# Shaping a minibinder against a DinB-like protein

Our target is a DinB-like domain-containing protein from Candidatus Curtissbacteria.

Target sequence: MSESKSKEGTETKQEYRARFKDARDRFIAEVESMSEAELEEPVVDQFSAKDLMAHILEWDYSAMYNSRLFLAGEEPDLTPDYDNDLFNGVAVSIWRDKPGSVVLAQLKKSTQEVMDYIDSLTEQELFRDRGVRFIDDTGVKWVVNPSWFLGETEHDIGHAEQIADWKTRRAV

Starting minibinder: DLEEEIEEAIEEAEEALEDDDDDDDDDDWVERLKAIIDALKDFMDRGNPAAAVFLFNILKKVLK

Structure prediction before any mutation:
């Protein structure tokens, strides 16, 4: 009998919320200091900081949508979670022709919407287990619930670090 | 049939943007919806069906 993993372990809602906010604040701090021209430069592979903002904010909306479906007893749409590359490419394409300042403003709005949404949930709702599972590419089973959809703090921190590394490489 | 459904969803979204005066505090969705429509039209023109279907599903979620 294999044990399913929870993304959050034994966190309280308040600890979960704080961890999300800290990770997102770190990412936003990195992009707020960048000029429009810098926001368009490739930071990791072909993705610019603007592209990173775009896919983070689109994941925010996907996460809230799926959390609402899940809590309503409906089946969430896990297609993005099984094809991250396609979802991220689409997210980038949505925002490609917009200035980085517009995308940053939208990211700040989606961040506030996520924070407000977390606040609207009880701790039981945030961590509810309905038996829905996601099996990642290493075979690990994850408990799917709002905390799994909403909290991708490792991705926010990872992207913040990518931008910080890029800034170090370009310093002259 | 799918192309027709996508075109109808685009028209519905464009009509919703014209009617946003009634939802004066939801400016956040206006910019995103405009960006989604523009991207979906571009994917339809270039014949990228997997991306177009994926973006169409996003659009339906916004219009819901």
């Amino acid at each position: 009998m294999s044990e399913s993993k929870s993304k959050e372990g034994t966190e309280t809602k308040q600890e979960y919320r704080a961890r999300f906010k800290d990770a997102r604040d770190r990412f936003i701090a990195e992009v707020e200091s960048m000029s429009e021209a810098e926001l368009e430069e490739p930071v990791v592979d072909q993705f610019s900081a603007k592209d990173l903002m775009a896919h983070i904010l689109e994941w925010d909306y996907s996460a809230m949508y799926n959390s609402r479906l899940f809590l309503a007893g409906e089946e969430p749409d896990l297609t993005p979670d099984y094809d991250n590359d396609l979802f991220n490419g689409v997210a980038v394409s949505i925002w490609r022709d917009k200035p980085g300042s517009v995308v940053l403003a939208q990211l700040k709005k989606s961040t506030q919407e996520v924070m407000d949404y977390i606040d609207s949930l009880t701790e039981q709702e945030l961590f509810r287990d309905r038996g829905v599972r996601f099996i990642d590419d290493t075979g690990v089973k994850w408990v799917v619930n709002p905390s799994w959809f909403l909290g991708e703090t490792e991705h926010d921190i990872g992207h913040a670090e990518q931008i910080a590394d890029w800034k170090t490489r370009r310093a002259v | 049939d799918l192309e027709e459904e996508i075109e109808e969803a685009i028209e519905e979204a464009e009509e919703a943007l014209e009617d946003d005066d009634d939802d004066d505090d939801d400016d956040d969705w206006v910019e995103r919806l405009k960006a989604i429509i523009d991207a979906l039209k571009d994917f339809m023109d270039r014949g990228n069906p997997a991306a177009a279907v994926f973006l169409f599903n996003i659009l339906k979620k916004v219009l819901k």

Every structure here is a prediction, and every verdict on binding is computed from those structures rather than measured.

## D28R/A39F/F54I/K64V

We begin with four changes to the binder. Asp28 meets the target's Gln106 and Lys109, Ala39 rests on Ile94, and Lys64 grazes Tyr65. Phe54 spreads across target residues Thr79, Pro80, Leu86, Phe87 and Val90.

This candidate ranks far worse, and no reliable complex emerges. Arginine may repel Lys109, or phenylalanine may crowd Ile94, but we cannot separate the causes.

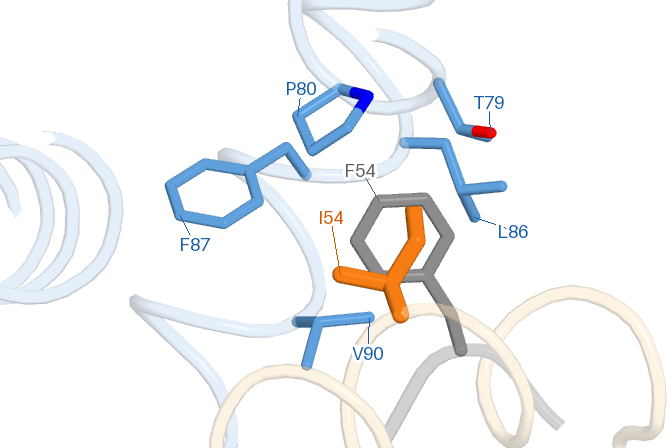
F54I beside target Leu86, Phe87 and Val90, with the old side chain gray, the new one orange and target residues blue. The close-ups each come from a single predicted structure, whose polar contacts are dashed; some don't hold up in repeat predictions, and the text doesn't count them.

## I36R/F54E

Both changes put charge where the binder is hydrophobic: Ile36 against the target's Ile94, and Phe54 on the patch around Phe87.

Predicted affinity is much lower, with no dependable binding position. Burying a charge without a partner costs it its water, which probably makes these poor sites for one.

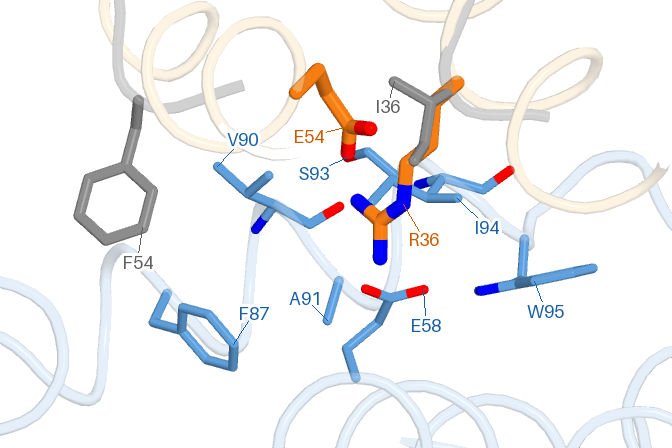
I36R/F54E overlaid on the parent's pose, near target Phe87, Val90 and Ile94.

## E31T/F54T

Now threonine replaces both the binder's Phe54, with its broad contact, and Glu31, which only brushes target Trp95, Val102 and Gln106.

The modelled interaction gets stronger, and this becomes the parent sequence. Thr31 settles against Trp95, Thr54 keeps just Val90, and the binder's Ile58 now reaches Phe87. Removing the ring may let the helix sit more snugly, though either change could be responsible.

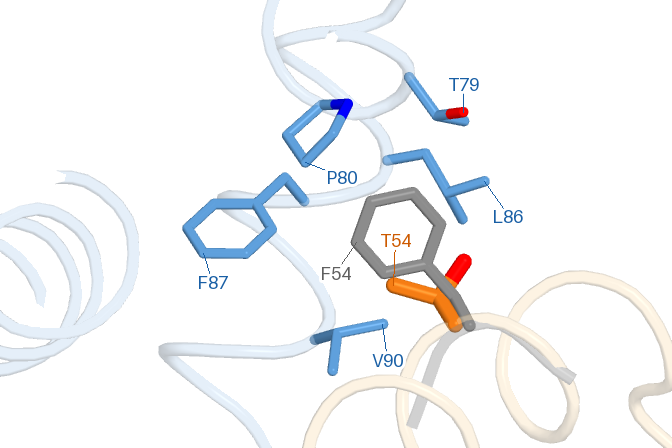
F54T with target Thr79, Pro80, Leu86, Phe87 and Val90.

## D28Y/R32N/A50H/K61E

The binder's Arg32 forms a salt bridge with target Glu58 and lies against Tyr61 and Trp95. Lys61 pairs with target Asp77 and touches Tyr65. Both change here, along with Asp28, by Gln106, and Ala50, at the edge of Leu86.

Predicted binding is sharply reduced, and the binder's placement becomes uncertain. Asparagine cannot reproduce the Arg32 salt bridge, and Glu61 would face another acid, so either could contribute.

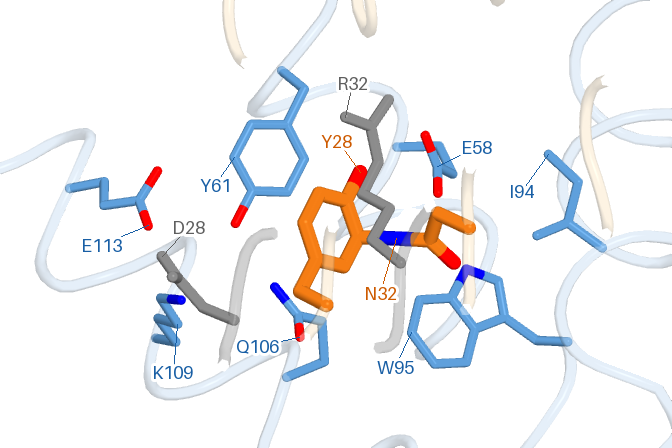
D28Y/R32N near target Glu58, Tyr61, Trp95 and Gln106.

## L2D/E14K/L33I/T54F

Here the binder's Thr54, touching target Val90, returns to phenylalanine. Leu2, Glu14 and Leu33 have no steady contact with the target.

The candidate ranks far worse. Phe54 regains its broad footprint, but Ile58 loses Phe87, suggesting that the ring competes with that contact. The other changes might also disturb the fold. Either way, covering more surface need not help.

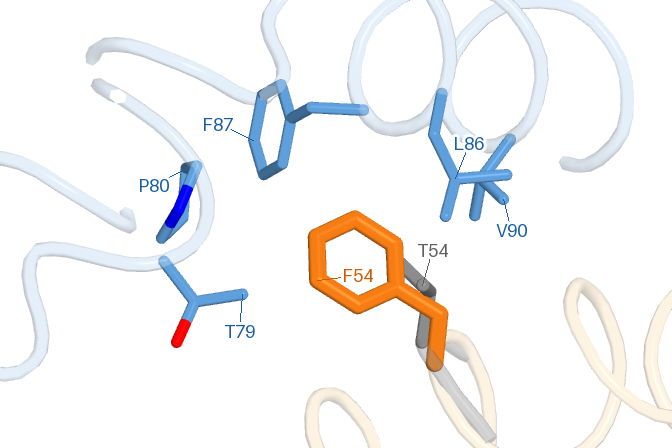
T54F with target Pro80, Leu86, Phe87 and Val90.

## R32I/A39L

Next, branched hydrophobic residues replace the binder's Arg32, partner of target Glu58, and Ala39, which sits on Ile94.

Predicted affinity falls steeply, and the model finds no convincing complex. Isoleucine cannot balance the charge of Glu58, and leucine may need more room than Ile94 leaves.

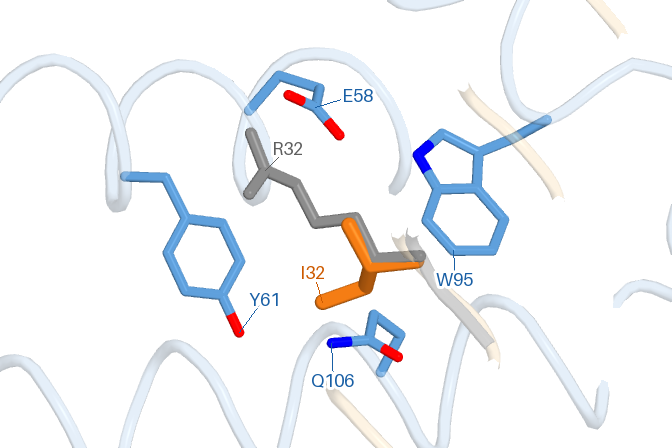
R32I overlaid on the parent's pose, beside target Glu58, Tyr61 and Trp95.

## D27W/A39I

The binder's Asp27 only skims target Lys109, while Ala39 lies directly against Ile94. Both grow larger.

The modelled interaction is much weaker, with no settled arrangement. Every enlargement of Ala39 so far has accompanied a large loss, which suggests a tight space, although Trp27 could share the blame.

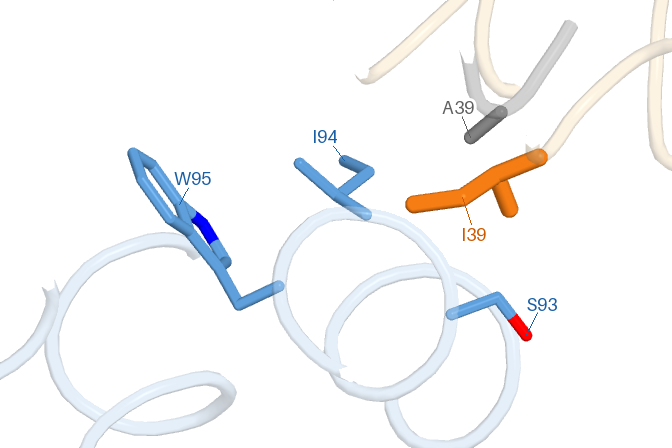
A39I overlaid on the parent's pose, near target Ser93, Ile94 and Trp95.

## R32I/I58Y

What about pairing R32I with a change at the binder's Ile58? That removes the salt bridge to target Glu58 and puts tyrosine where isoleucine meets Phe87.

This ranks far worse, and the complex is unresolved. Tyrosine may be too bulky, but the loss of Arg32 could be enough alone.

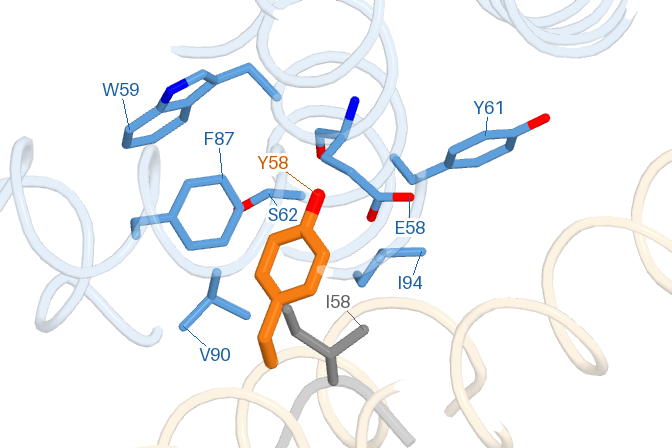
I58Y overlaid on the parent's pose, near target Tyr61, Ser62 and Phe87.

## F43Y/L55I

These changes are conservative. The binder's Phe43 lies against target Ser93, and Leu55 touches Val90 and Ile94.

Predicted binding is essentially unchanged, so the parent sequence stays. Tyr43 adds a hydrogen bond to Ser93, while Ile55 keeps Val90 but loses Ile94. The effects may cancel, or both may be small.

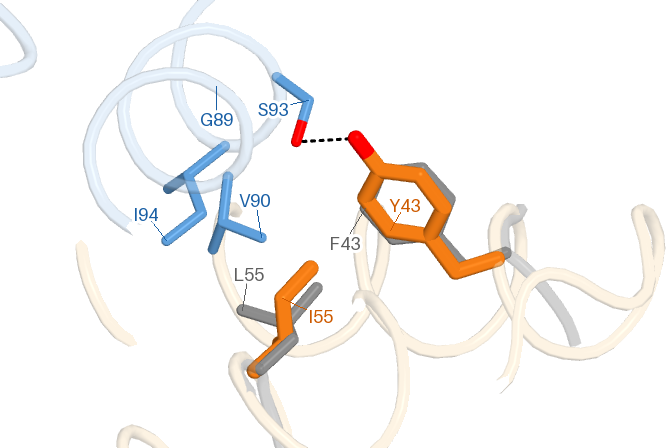
F43Y/L55I with target Val90, Ser93 and Ile94.

## D27V/R32V/A50P/K61Q

This candidate changes the binder's Arg32 and Lys61, which pair with target Glu58 and Asp77. It also changes Asp27 and Ala50, in light contact with Lys109 and Leu86.

Predicted affinity drops a long way, and no trustworthy pose remains. Neither salt bridge can form, and proline may distort the binder's third helix.

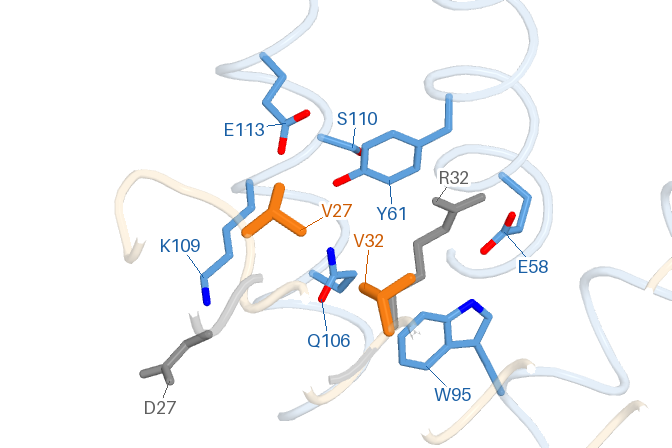
D27V/R32V overlaid on the parent's pose, near target Glu58, Trp95 and Lys109.

## D28Y/R32M

The binder's Asp28 hydrogen-bonds to target Gln106 through a backbone contact and sits near both Lys109 and the like-charged Glu113. It becomes tyrosine, while Arg32, between Glu58, Tyr61 and Trp95, becomes methionine.

Predicted binding is greatly reduced, with no clear docking position. Methionine is long and flexible but uncharged, so hydrophobic contact alone may be insufficient here. Tyr28's own effect stays unknown.

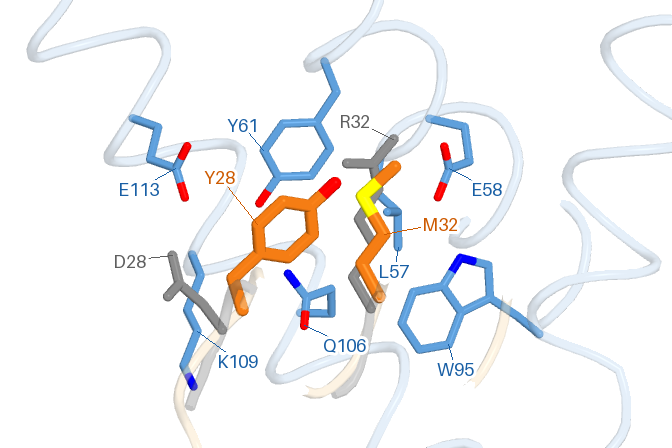
D28Y/R32M overlaid on the parent's pose, near target Glu58, Tyr61, Gln106 and Lys109.

## R32K/F43V/A50P/K64R

This time the binder keeps a positive charge opposite target Glu58, as lysine replaces Arg32. Also changed are Phe43, on Ser93, and Ala50 and Lys64, which graze Leu86 and Tyr65.

The candidate ranks far worse and has no reliable pose. Lysine lacks arginine's flat guanidinium group, which suits aromatic neighbours, but Pro50 or the smaller Val43 could also explain the result.

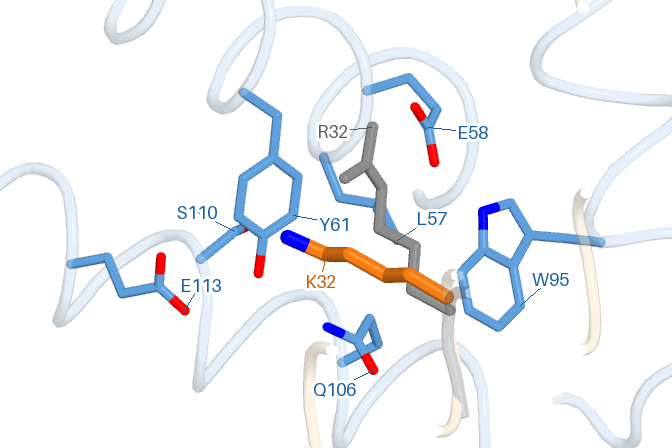
R32K overlaid on the parent's pose, beside target Glu58, Tyr61 and Trp95.

## I36W/T54W

Tryptophan now replaces the binder's Ile36, against target Ile94, and Thr54, against Val90.

The modelled interaction becomes far weaker, and the binder has no well-defined placement. Such large, rigid rings probably hold the helices away from the target.

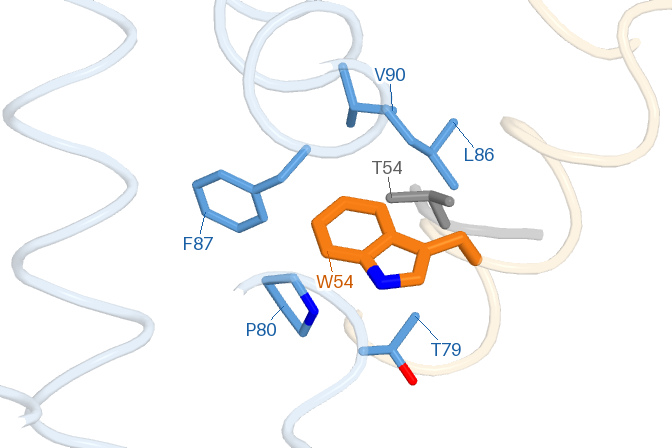
T54W near target Leu86, Phe87 and Val90.

## D28F/A51G

We return to the binder's Asp28, near target Gln106, Lys109 and Glu113, and also trim Ala51, which lightly touches Leu86 and Val90.

Predicted affinity is higher, and we carry both changes forward. Phe28 lies along Ala105, Gln106 and Lys109 and keeps the backbone hydrogen bond, while the like-charge pairing with Glu113 disappears. That is a plausible source of the gain, but Gly51, whose contacts stay slight, is never tested separately.

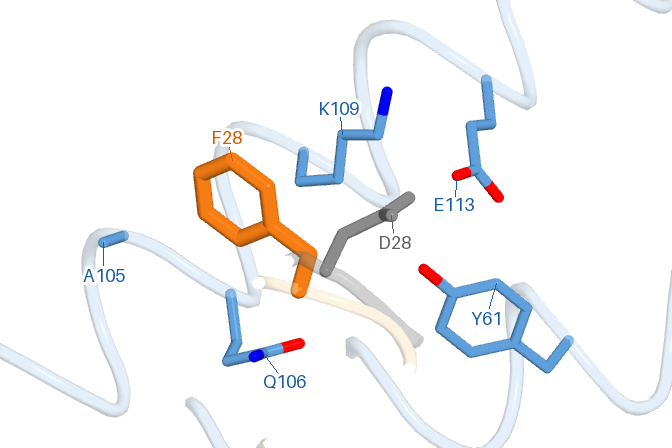
D28F with target Ala105, Gln106, Lys109 and Glu113.

## I36P/F43L/A50L/L55V

All four binder positions touch the same target helix: Ile36 at Ile94, Phe43 at Ser93, Ala50 at Leu86, and Leu55 at Val90 and Ile94.

Predicted binding is heavily reduced, leaving no credible complex. Proline in the middle of the binder's second helix is the likeliest cause, since it interrupts helical hydrogen bonding.

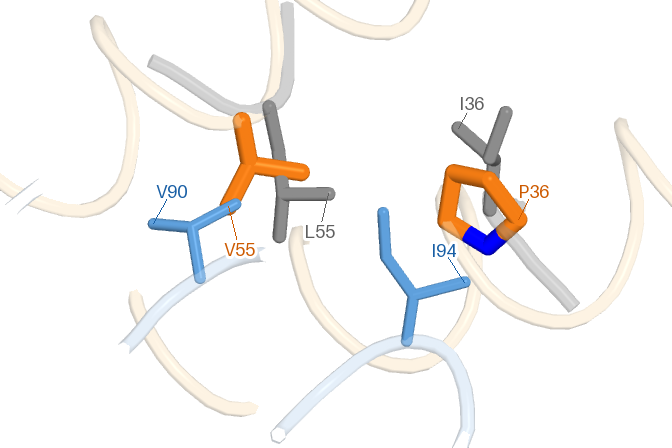
I36P/L55V overlaid on the parent's pose, with target Val90 and Ile94.

## A13G/V30A/L55A/K61Q

The binder's Ala13 and Val30 make no lasting target contact. Leu55 touches target Val90 and Ile94, and Lys61 meets Tyr65 and forms a salt bridge with Asp77.

This candidate ranks better and becomes the parent sequence. Gln61 keeps Tyr65 without the salt bridge, Ala55 only brushes Val90, and the binder's Phe43 gains Val90. Less bulk may allow a closer fit, though the contacts do not fully explain the gain. The Asp77 bridge appears dispensable.

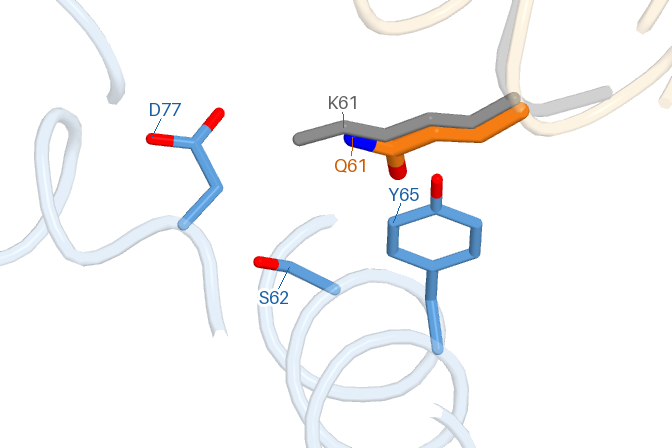
K61Q with target Ser62, Tyr65 and Asp77.

## F28H/R32F/A35L/Q61N

Here we change the binder's Phe28, along target Ala105, Gln106 and Lys109, and Arg32, paired with Glu58. We also change Ala35, against Ile94 and Trp95, and Gln61, against Tyr65.

Predicted affinity is far lower, and the pose is uncertain. An aromatic ring cannot supply the Arg32 salt bridge, and Leu35 may overfill a small space.

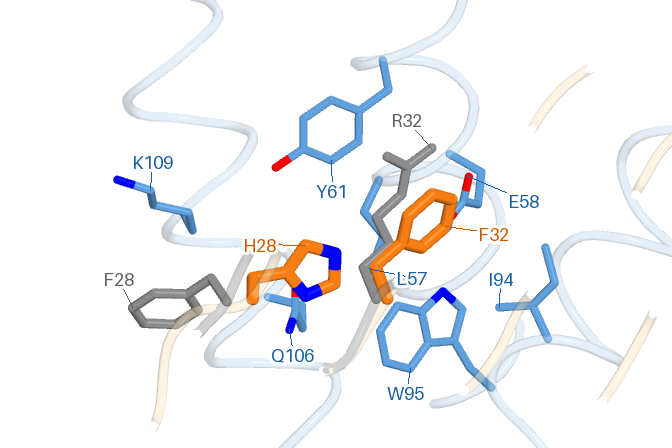
F28H/R32F overlaid on the parent's pose, near target Glu58, Tyr61, Trp95 and Gln106.

## A50K/T54M

In the parent sequence, Ala50 touches target Leu86, and Thr54 now touches both Phe87 and Val90. Each becomes long and flexible.

Predicted binding stays about the same, and neither change is kept. Lys50 retains Leu86, and Met54 extends to Pro80 and Leu86, perhaps fitting because it bends where a ring cannot. The binder's Arg46 also approaches target Arg96, and that repulsion may offset any gain.

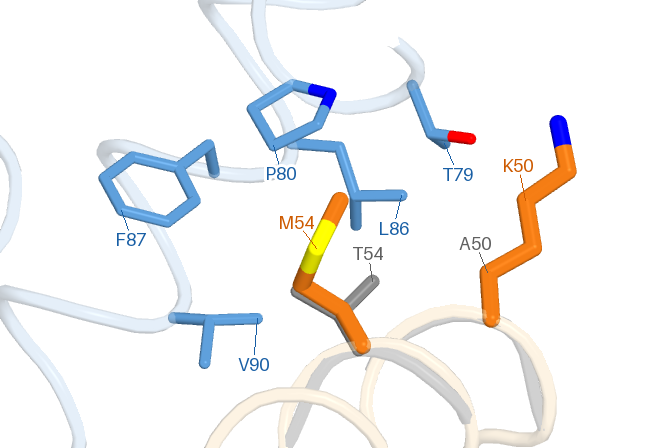
A50K/T54M near target Pro80, Leu86, Phe87 and Val90.

## What this target wants

The best design carries A13G/D28F/V30A/E31T/A51G/F54T/L55A/K61Q. It ranks far better than the start, and its interface is confidently predicted.

Final sequence: DLEEEIEEAIEEGEEALEDDDDDDDDDFWATRLKAIIDALKDFMDRGNPAGAVTAFNILKQVLK

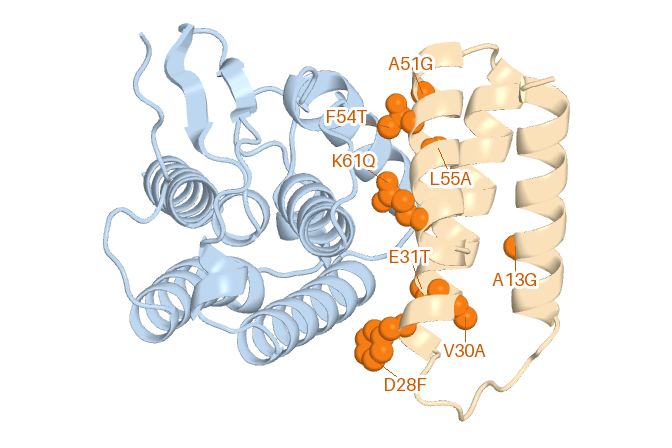
The final complex, with the target pale blue, the binder pale orange and side chains that differ from the start as orange spheres.

On the binder's second helix, the predictions favor arginine at 32, bridging to target Glu58 beside Tyr61 and Trp95. Every replacement accompanies a large loss, though none is tested alone. They also favor Phe28 along the target's Ala105, Gln106 and Lys109, and Thr31 against Trp95. Around target Ile94, they favor small Ala35 and Ala39 with hydrophobic Ile36, followed by an aromatic residue at 43 against Ser93.

On the third helix, they favor modest side chains: Ala50 at target Leu86, Thr54 over Phe87 and Val90, and Ile58 on Phe87. Methionine appears tolerated at 54, position 55 can be small, and neutral Gln61 suffices at Tyr65.

The predictions argue against losing Arg32, enlarging 35 or 39, putting charges or large rings at 36 or 54, and introducing proline into these helices. Because the changes come in groups, each preference is an inference, but together they favor a close fit over added bulk.